Researcher: The target is single-stranded DNA-binding protein from Saccharomycetales.

Target sequence: MFKQSIRSFSTTIKPQLAKMSLIGTIGSDLIKQTTSNGKDYLRYSIAVNSKNKGEQLTSWFNIACFNELQINFMTEYLGKGSKIFVEADVSNTNYEKSDGSKSTNLMLFQTNFEVLKYPKNESTEEAT

Starting binder: GLWDEILEKAEEAKNTDDEDEAFDIAVEIAFLLLDALENGEDSSSDVEEFLQLLADNPDAFYYFLNQAAFLLRQYRRHQ

Predicted starting complex, target first:
Amino acid sequence: MFKQSIRSFSTTIKPQLAKMSLIGTIGSDLIKQTTSNGKDYLRYSIAVNSKNKGEQLTSWFNIACFNELQINFMTEYLGKGSKIFVEADVSNTNYEKSDGSKSTNLMLFQTNFEVLKYPKNESTEEAT
Amino acid sequence: GLWDEILEKAEEAKNTDDEDEAFDIAVEIAFLLLDALENGEDSSSDVEEFLQLLADNPDAFYYFLNQAAFLLRQYRRHQ
Repeated sequence: MFKQSIRSFSTTIKPQLAKMSLIGTIGSDLIKQTTSNGKDYLRYSIAVNSKNKGEQLTSWFNIACFNELQINFMTEYLGKGSKIFVEADVSNTNYEKSDGSKSTNLMLFQTNFEVLKYPKNESTEEAT
Repeated sequence: GLWDEILEKAEEAKNTDDEDEAFDIAVEIAFLLLDALENGEDSSSDVEEFLQLLADNPDAFYYFLNQAAFLLRQYRRHQ
């Protein structure tokens, strides 16, 4: 159910917007972290594959989630290998490392997700 | 203090090659900044002055503080 409101076409002044939507595979364990002052968060990586013939390109994205309900759901039901759709606010900043070389820092702040494929254990009884 | 802790975490970020560790350090910095704001000294100008001071240094460790500021702004927007 996504029918919160479709009135996103409001005519109020829109702030600047940088958002990203990804469909990809979770590539890291989902371990809830807690800051020293008790704020829960989840960081994870997601792999987005390009399915080009003769060449497979994988783009990796680091995502931070601070929504308690989403964190609890993901850490309980998902894991490495899960396929999800995720929406995030984004910052993409170029910076200079201390050796003078340039690098890019892309930050994704998760705002929403949906599960496309749960981590299905094909060989549960093979496990010892 | 909080600002001493923030600078200590920023130094850790400069010295780490591990992206996961750098990410975790940026999150710690973001919530240290949030704590400073919630202690009743929360002026956006104070936070912006701190970030501007660090951004005037071209060292990569100040870039992690800019990323922490982004996380903090998004967190506050979505509360």

Modeller: Every structure and outcome here comes from computational prediction, not from an experiment.

Researcher: Binder Tyr63 rests on target Tyr95, and binder Phe70 on target Val90, Ser91 and Phe109. Can Tyr63→Trp + Phe70→Tyr be regarded as beneficial for engagement?

Modeller: No, it is predicted to be inconsequential. In a shifted pose, Trp63 still meets target Tyr95, while Tyr70 meets target Asp89 and Phe109. These aromatic rings probably substitute for one another. The starting binder remains the parent sequence, which only a better candidate replaces.

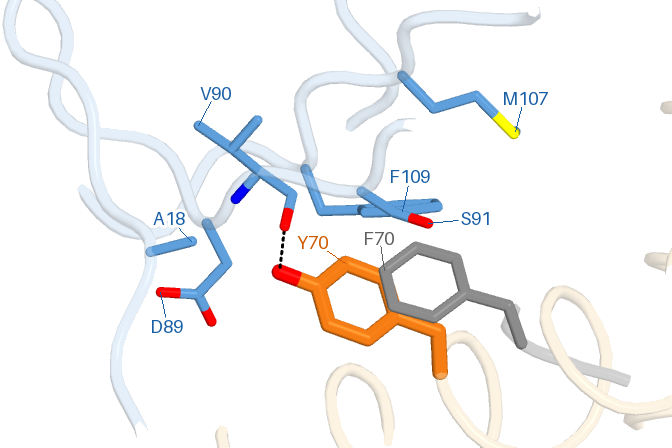
Phe70→Tyr near target Asp89, Val90, Ser91 and Phe109, with the old side chain gray, the new one orange and target residues blue. Here and below, any dashes link polar atoms that lie close in one sampled model; only those that persist from model to model count as bonds in the text.

Researcher: Binder Phe31 lies against target Thr35, Lys39 and Phe66, Phe70 against target Phe109, and His78 against target Thr111. Predict the consequence of Phe31→Ala + Phe70→Ala + His78→Ala.

Modeller: Probably weaker engagement. No reliable bound arrangement emerges. Removing three rings likely strips away packing surface, though their separate contributions are unknown.

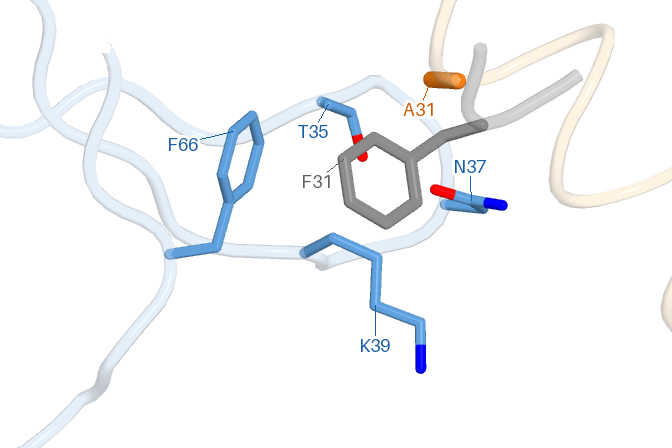
Phe31→Ala, overlaid on the earlier pose, near target Thr35, Asn37, Lys39 and Phe66.

Researcher: Binder Val27, in helix 2, touches target Tyr41 and Phe66; Gln67, in helix 4, touches target Met107. Does Val27→Tyr + Gln67→Phe outperform the parent sequence?

Modeller: No, it is predicted to underperform, and its placement is uncertain. Tyrosine may be too bulky for the space valine fills beside two target rings.

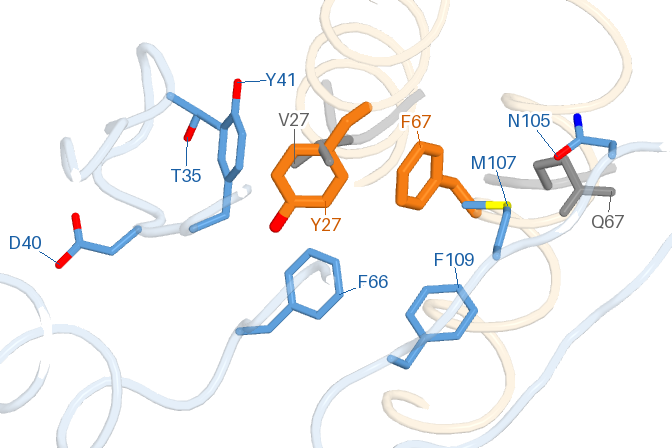
Val27→Tyr + Gln67→Phe with target Tyr41, Phe66 and Met107.

Researcher: Binder Phe23 covers target Arg43, Ala64 and Met107, while Phe70 sits by target Phe109. Is Phe23→Arg + Phe70→Leu beneficial?

Modeller: No, it is predicted to be strongly detrimental. There is no dependable pose to inspect, but arginine may repel target Arg43, and leucine offers less flat surface than phenylalanine.

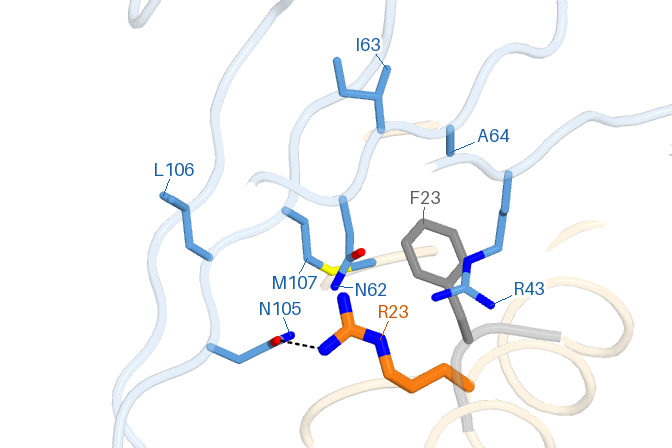
Phe23→Arg with target Arg43, Ala64 and Met107.

Researcher: Binder Asp24 hydrogen-bonds to target Tyr41 and forms a salt bridge with Arg43. Binder Glu28 contacts target Thr35 and Ser36, and Tyr63 meets target Tyr95. What follows from Asp24→Val + Glu28→Tyr + Tyr63→Phe?

Modeller: Probably much weaker engagement, with no trustworthy pose. Disrupting two neighbouring hydrogen-bonding sites on helix 2 together may be the cause.

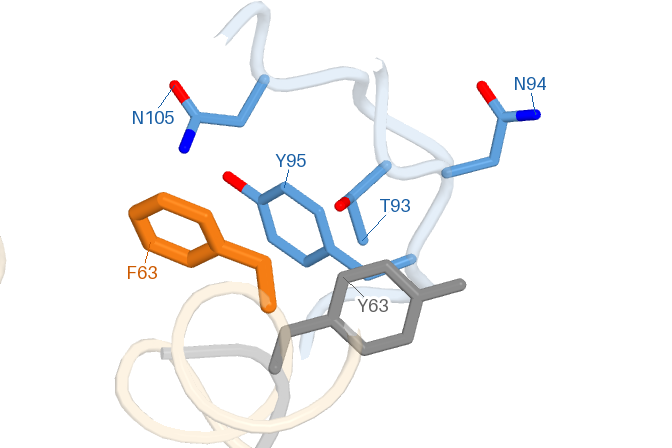
Tyr63→Phe with target Thr93, Tyr95 and Asn105.

Researcher: Does Asp24→Tyr + Gln67→Tyr outperform the parent sequence, where the aspartate holds target Tyr41 and Arg43 and the glutamine touches target Met107?

Modeller: No, they are predicted to perform alike. The pose moves. Tyr24 hydrogen-bonds to the target backbone at Thr34 and Ser36, Tyr67 bonds to target Asn105, and binder Glu19 pairs with target Arg43. Binder Phe31 leaves target Phe66, so gains and losses may cancel.

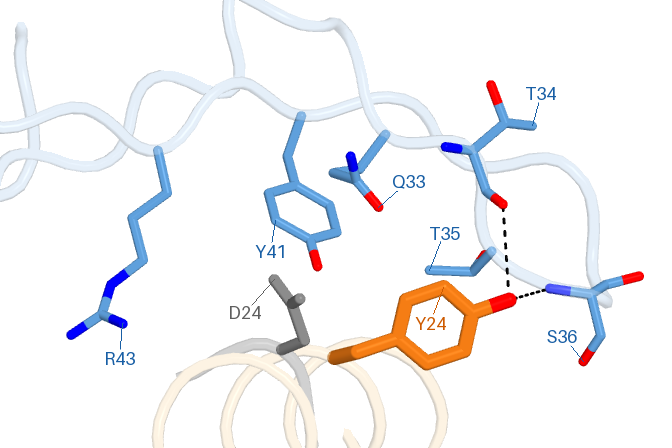
Asp24→Tyr with target Thr34, Ser36, Tyr41 and Arg43.

Researcher: Binder Phe31 covers target Thr35, Lys39 and Phe66, Asp59 grazes target Glu96, and Gln74 meets target Asp89 and Phe109. Would Phe31→Asn + Asp59→Ser + Gln74→Arg help engagement?

Modeller: No, it is expected to be detrimental, and the binder cannot be placed reliably. A small polar asparagine probably cannot replace the ring's packing, although the other swaps may contribute.

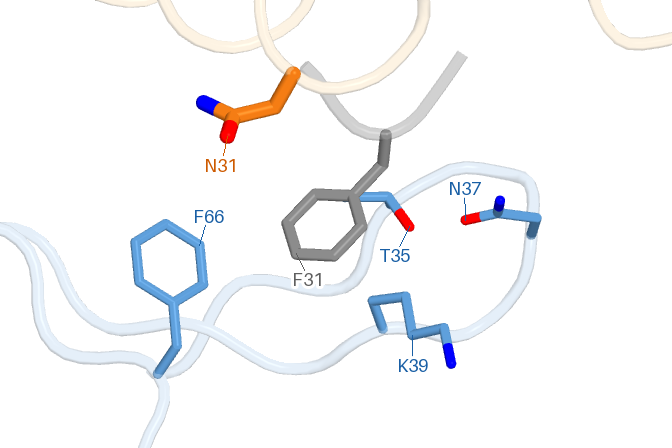
Phe31→Asn, overlaid on the earlier pose, near target Thr35, Lys39 and Phe66.

Researcher: Binder Pro58 just brushes target Glu96, and Phe70 lies on target Val90, Ser91 and Phe109. Predict the effect of Pro58→Asp + Phe70→Trp.

Modeller: Probably stronger engagement, so this becomes the parent sequence. The pose shifts, and Trp70 keeps those three partners while adding target Asp89 and Met107. Asp58 has no persistent contact. The broader ring plausibly covers the target's strands better, but neither swap is tested alone.

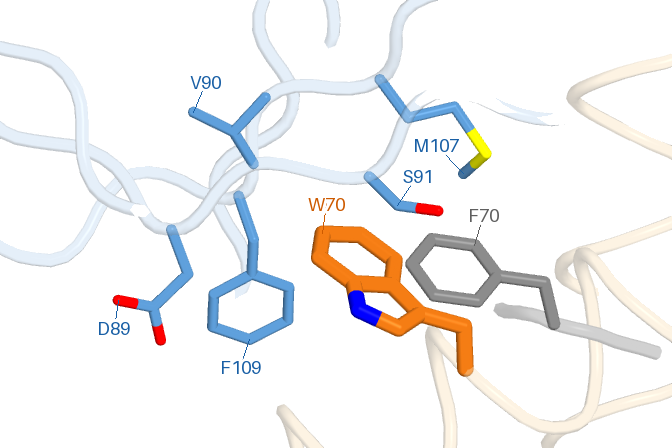
Phe70→Trp with target Asp89, Val90, Ser91, Met107 and Phe109.

Researcher: Binder Val27 touches target Tyr41 and Phe66, Glu28 hydrogen-bonds to target Ser36, and Phe31 covers target Thr35, Lys39 and Phe66. Does Val27→Tyr + Glu28→Asp + Phe31→Trp bind better than the parent sequence?

Modeller: No, it is predicted to fall far short, without a credible pose. Two enlarged side chains may crowd this face, while the shorter acid may reach the target loop less easily.

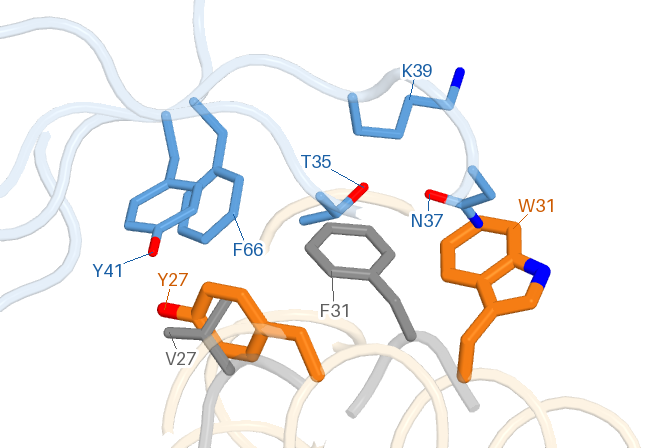
Val27→Tyr + Phe31→Trp with target Thr35, Lys39, Tyr41 and Phe66.

Researcher: Binder Glu49, in helix 3, has no regular target partner, and Tyr75 leans on target Phe66. Can Glu49→Ser + Tyr75→Ser be considered beneficial?

Modeller: No, it is predicted to be very harmful. Neither serine holds the target, and the pose shifts, costing binder Phe31, Tyr63 and Gln67 their respective contacts with target Asn37, Tyr95 and Met107. The Tyr75 ring may help orient the binder.

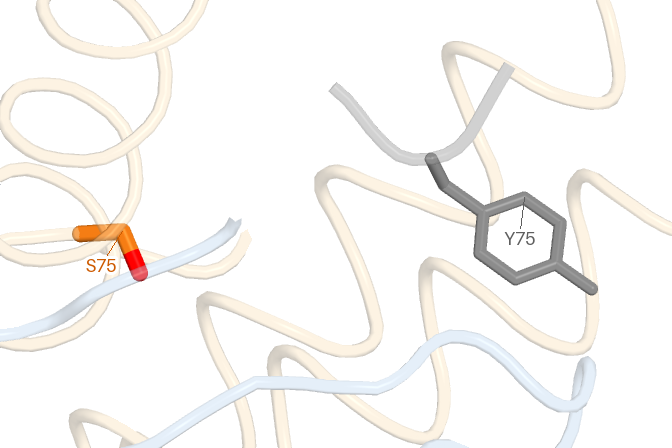
Tyr75→Ser, with the old binder overlaid on the new pose.

Researcher: Binder Asn66 scarcely reaches target Thr93, and Gln67 rests on target Met107. What do you expect from Asn66→Pro + Gln67→Ile?

Modeller: Probably stronger engagement, and both swaps carry forward. In the adjusted pose both residues meet target Met107, Ile67 adds target Phe109, and binder Asp58 reaches target Lys97 and Ser98. Nonpolar side chains likely suit the methionine and phenylalanine, despite proline's tendency to disturb helices.

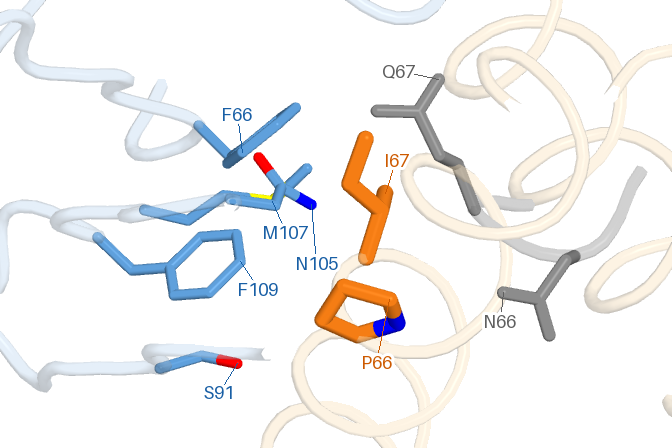
Asn66→Pro + Gln67→Ile near target Met107 and Phe109, with the old binder overlaid on the new pose.

Researcher: Binder Phe23 now touches target Arg43 and Met107, Leu32 touches target Asn37, and Arg73 has no stable partner. Does Phe23→Met + Leu32→Arg + Arg73→Val outperform the parent sequence?

Modeller: No, it is predicted to underperform badly. Met23 keeps both partners, Arg32 adds a hydrogen bond to target Ser36, and Val73 skims target Ile13. The contacts do not explain the drop.

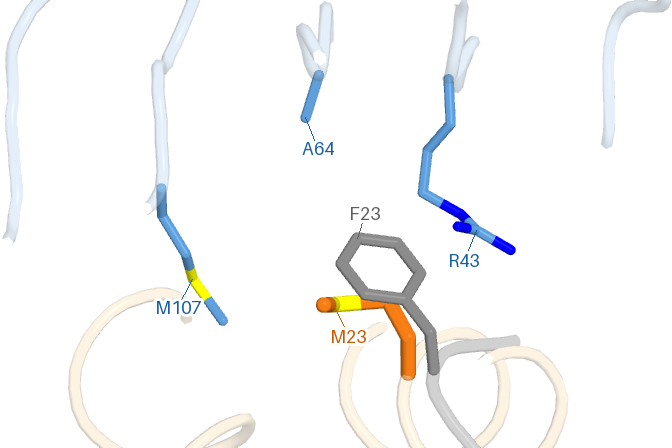
Phe23→Met with target Arg43, Ala64 and Met107.

Researcher: Binder Asp20 forms a salt bridge with target Arg43, Asp58 contacts target Lys97 and Ser98, and Arg77 makes no lasting contact. Is Asp20→Asn + Asp58→Pro + Arg77→Lys beneficial?

Modeller: Yes, the prediction favors it, and all three swaps are kept. Asn20 hydrogen-bonds to target Arg43, Pro58 makes only glancing contacts, and Lys77 stays free. Binder Asp59 trades its salt bridge with target Lys97 for hydrogen bonds to target Ser98. The restored proline may help position its neighbour.

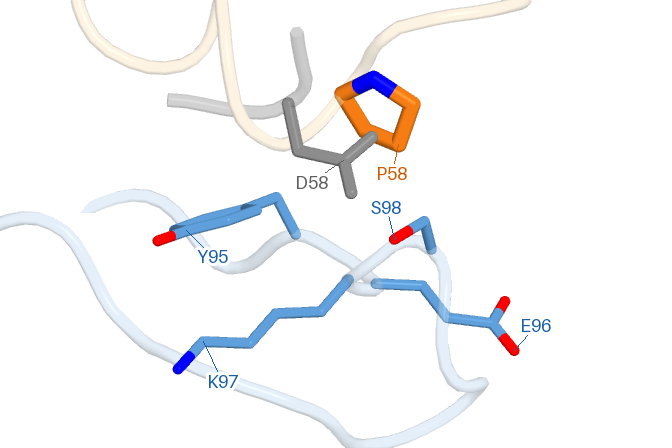
Asp58→Pro with target Tyr95, Glu96, Lys97 and Ser98.

Researcher: Binder Phe31 spans target Thr35, Lys39 and Phe66, Pro66 meets target Met107, and the binder's loop residue Asp42 has no steady partner. Predict the consequence of Phe31→Trp + Asp42→Val + Pro66→Trp.

Modeller: Probably weaker engagement. Trp66 gains target Ser91 and Thr93, but Trp31 retains only target Lys39. Tryptophan may fit position 31 less well than phenylalanine.

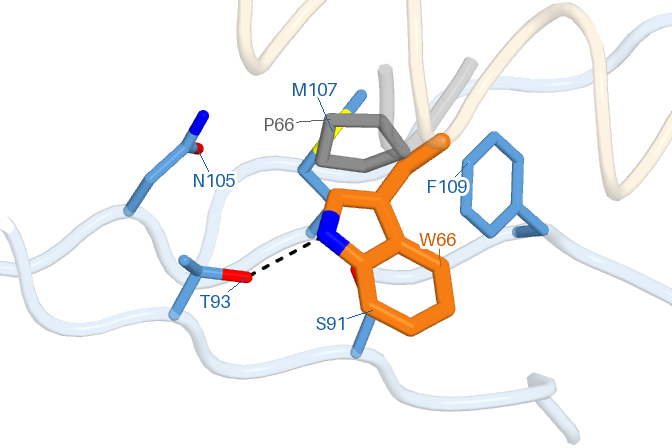
Pro66→Trp with target Ser91, Thr93 and Met107.

Researcher: Binder Leu32 now only grazes target Asn37, and Arg73 remains unengaged. Does Leu32→Glu + Arg73→Tyr beat the parent sequence?

Modeller: No, its predicted binding is far poorer. Neither new residue makes firm contact, and binder Asp35 and Asp59 each lose a hydrogen bond, to target Asn37 and Ser98 respectively. Other packing is gained, so the cause is unclear and perhaps indirect.

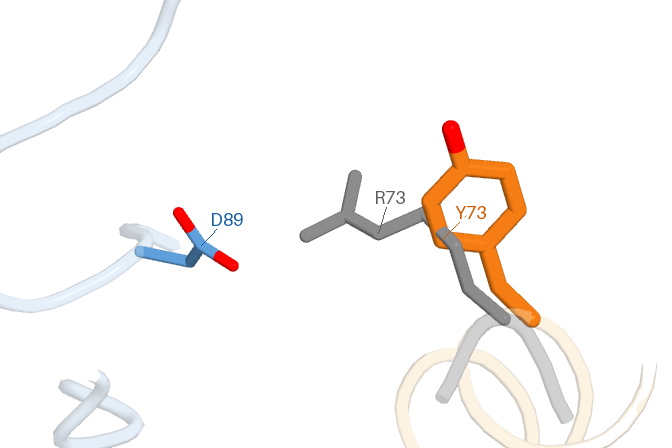
Arg73→Tyr with target Asp89.

Researcher: Binder Glu38 has no consistent contact, while Tyr63 lies against target Asn105 and Met107. Can Glu38→Ala + Tyr63→Ser be regarded as beneficial?

Modeller: Yes, it is predicted to help, and becomes the parent sequence. Ser63 hydrogen-bonds to target Asn105 and still touches Met107, while binder Ala38 stays free. Binder Phe23 regains target Ala64, and Asp24 bonds to target Gln33. A small hydroxyl side chain may let the helices settle better, though Ala38 could also matter.

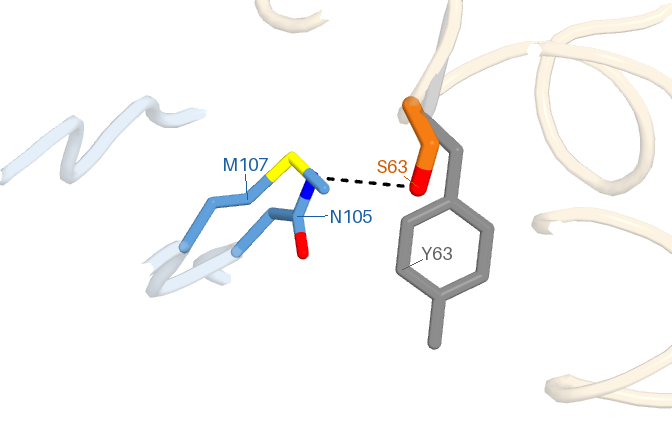
Tyr63→Ser with target Asn105 and Met107.

Researcher: Binder Glu28 hydrogen-bonds to both backbone and side chain of target Ser36. Binder Trp70 covers target Phe66 and Phe109 and bonds to Asp89. What would Glu28→Asp + Trp70→His do?

Modeller: Probably weaken engagement. Asp28 keeps only the backbone bond to target Ser36, and His70 keeps both phenylalanines but loses target Asp89. Both replacements may lack the necessary reach.

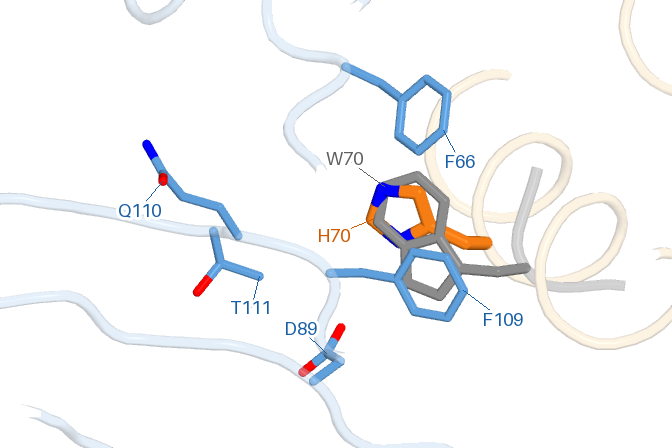
Trp70→His with target Phe66, Asp89 and Phe109.

Researcher: Which candidate is best overall?

Modeller: The one carrying Asp20→Asn + Glu38→Ala + Tyr63→Ser + Asn66→Pro + Gln67→Ile + Phe70→Trp + Arg77→Lys. Its predicted binding is far better than the starting binder's, and its interface is modelled with confidence.

Its sequence: GLWDEILEKAEEAKNTDDENEAFDIAVEIAFLLLDALANGEDSSSDVEEFLQLLADNPDAFYSFLPIAAWLLRQYRKHQ

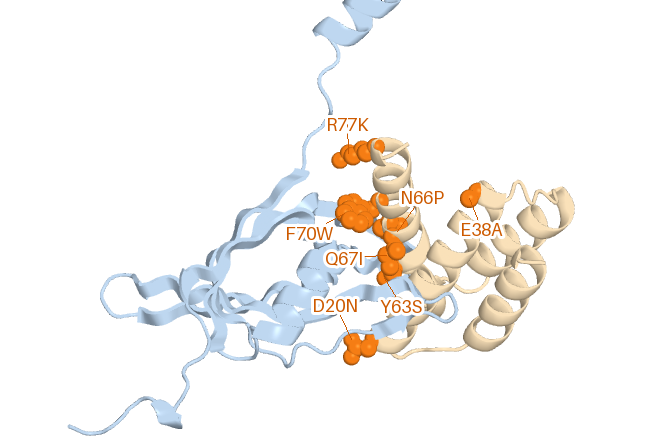
The final complex, with the target pale blue, the binder pale orange and side chains that differ from the start as orange spheres.

Researcher: What does this target want from a binder?

Modeller: The predictions favor two helices lying across its strands and loops, though grouped swaps make each residue's role an inference. On binder helix 2, they favor phenylalanines at 23 and 31 around a compact Val27, together covering target Tyr41, Arg43 and Phe66. Hydrogen bonds come from binder Asn20, Asp24 and Asp35, with Glu28 long enough to hold target Ser36.

On helix 4, they favor the broad Trp70 against target Phe66, Asp89 and Phe109, and nonpolar Pro66 and Ile67 on target Met107. Small polar Ser63 and Asp59 bond to target Asn105 and Ser98 respectively.

They argue against tyrosine at binder position 27, smaller side chains at 70, and replacing Phe23, Glu28 or Phe31. Peripheral residues also deserve caution: changing binder Leu32 with Arg73, or Glu49 with Tyr75, sharply weakens predicted binding.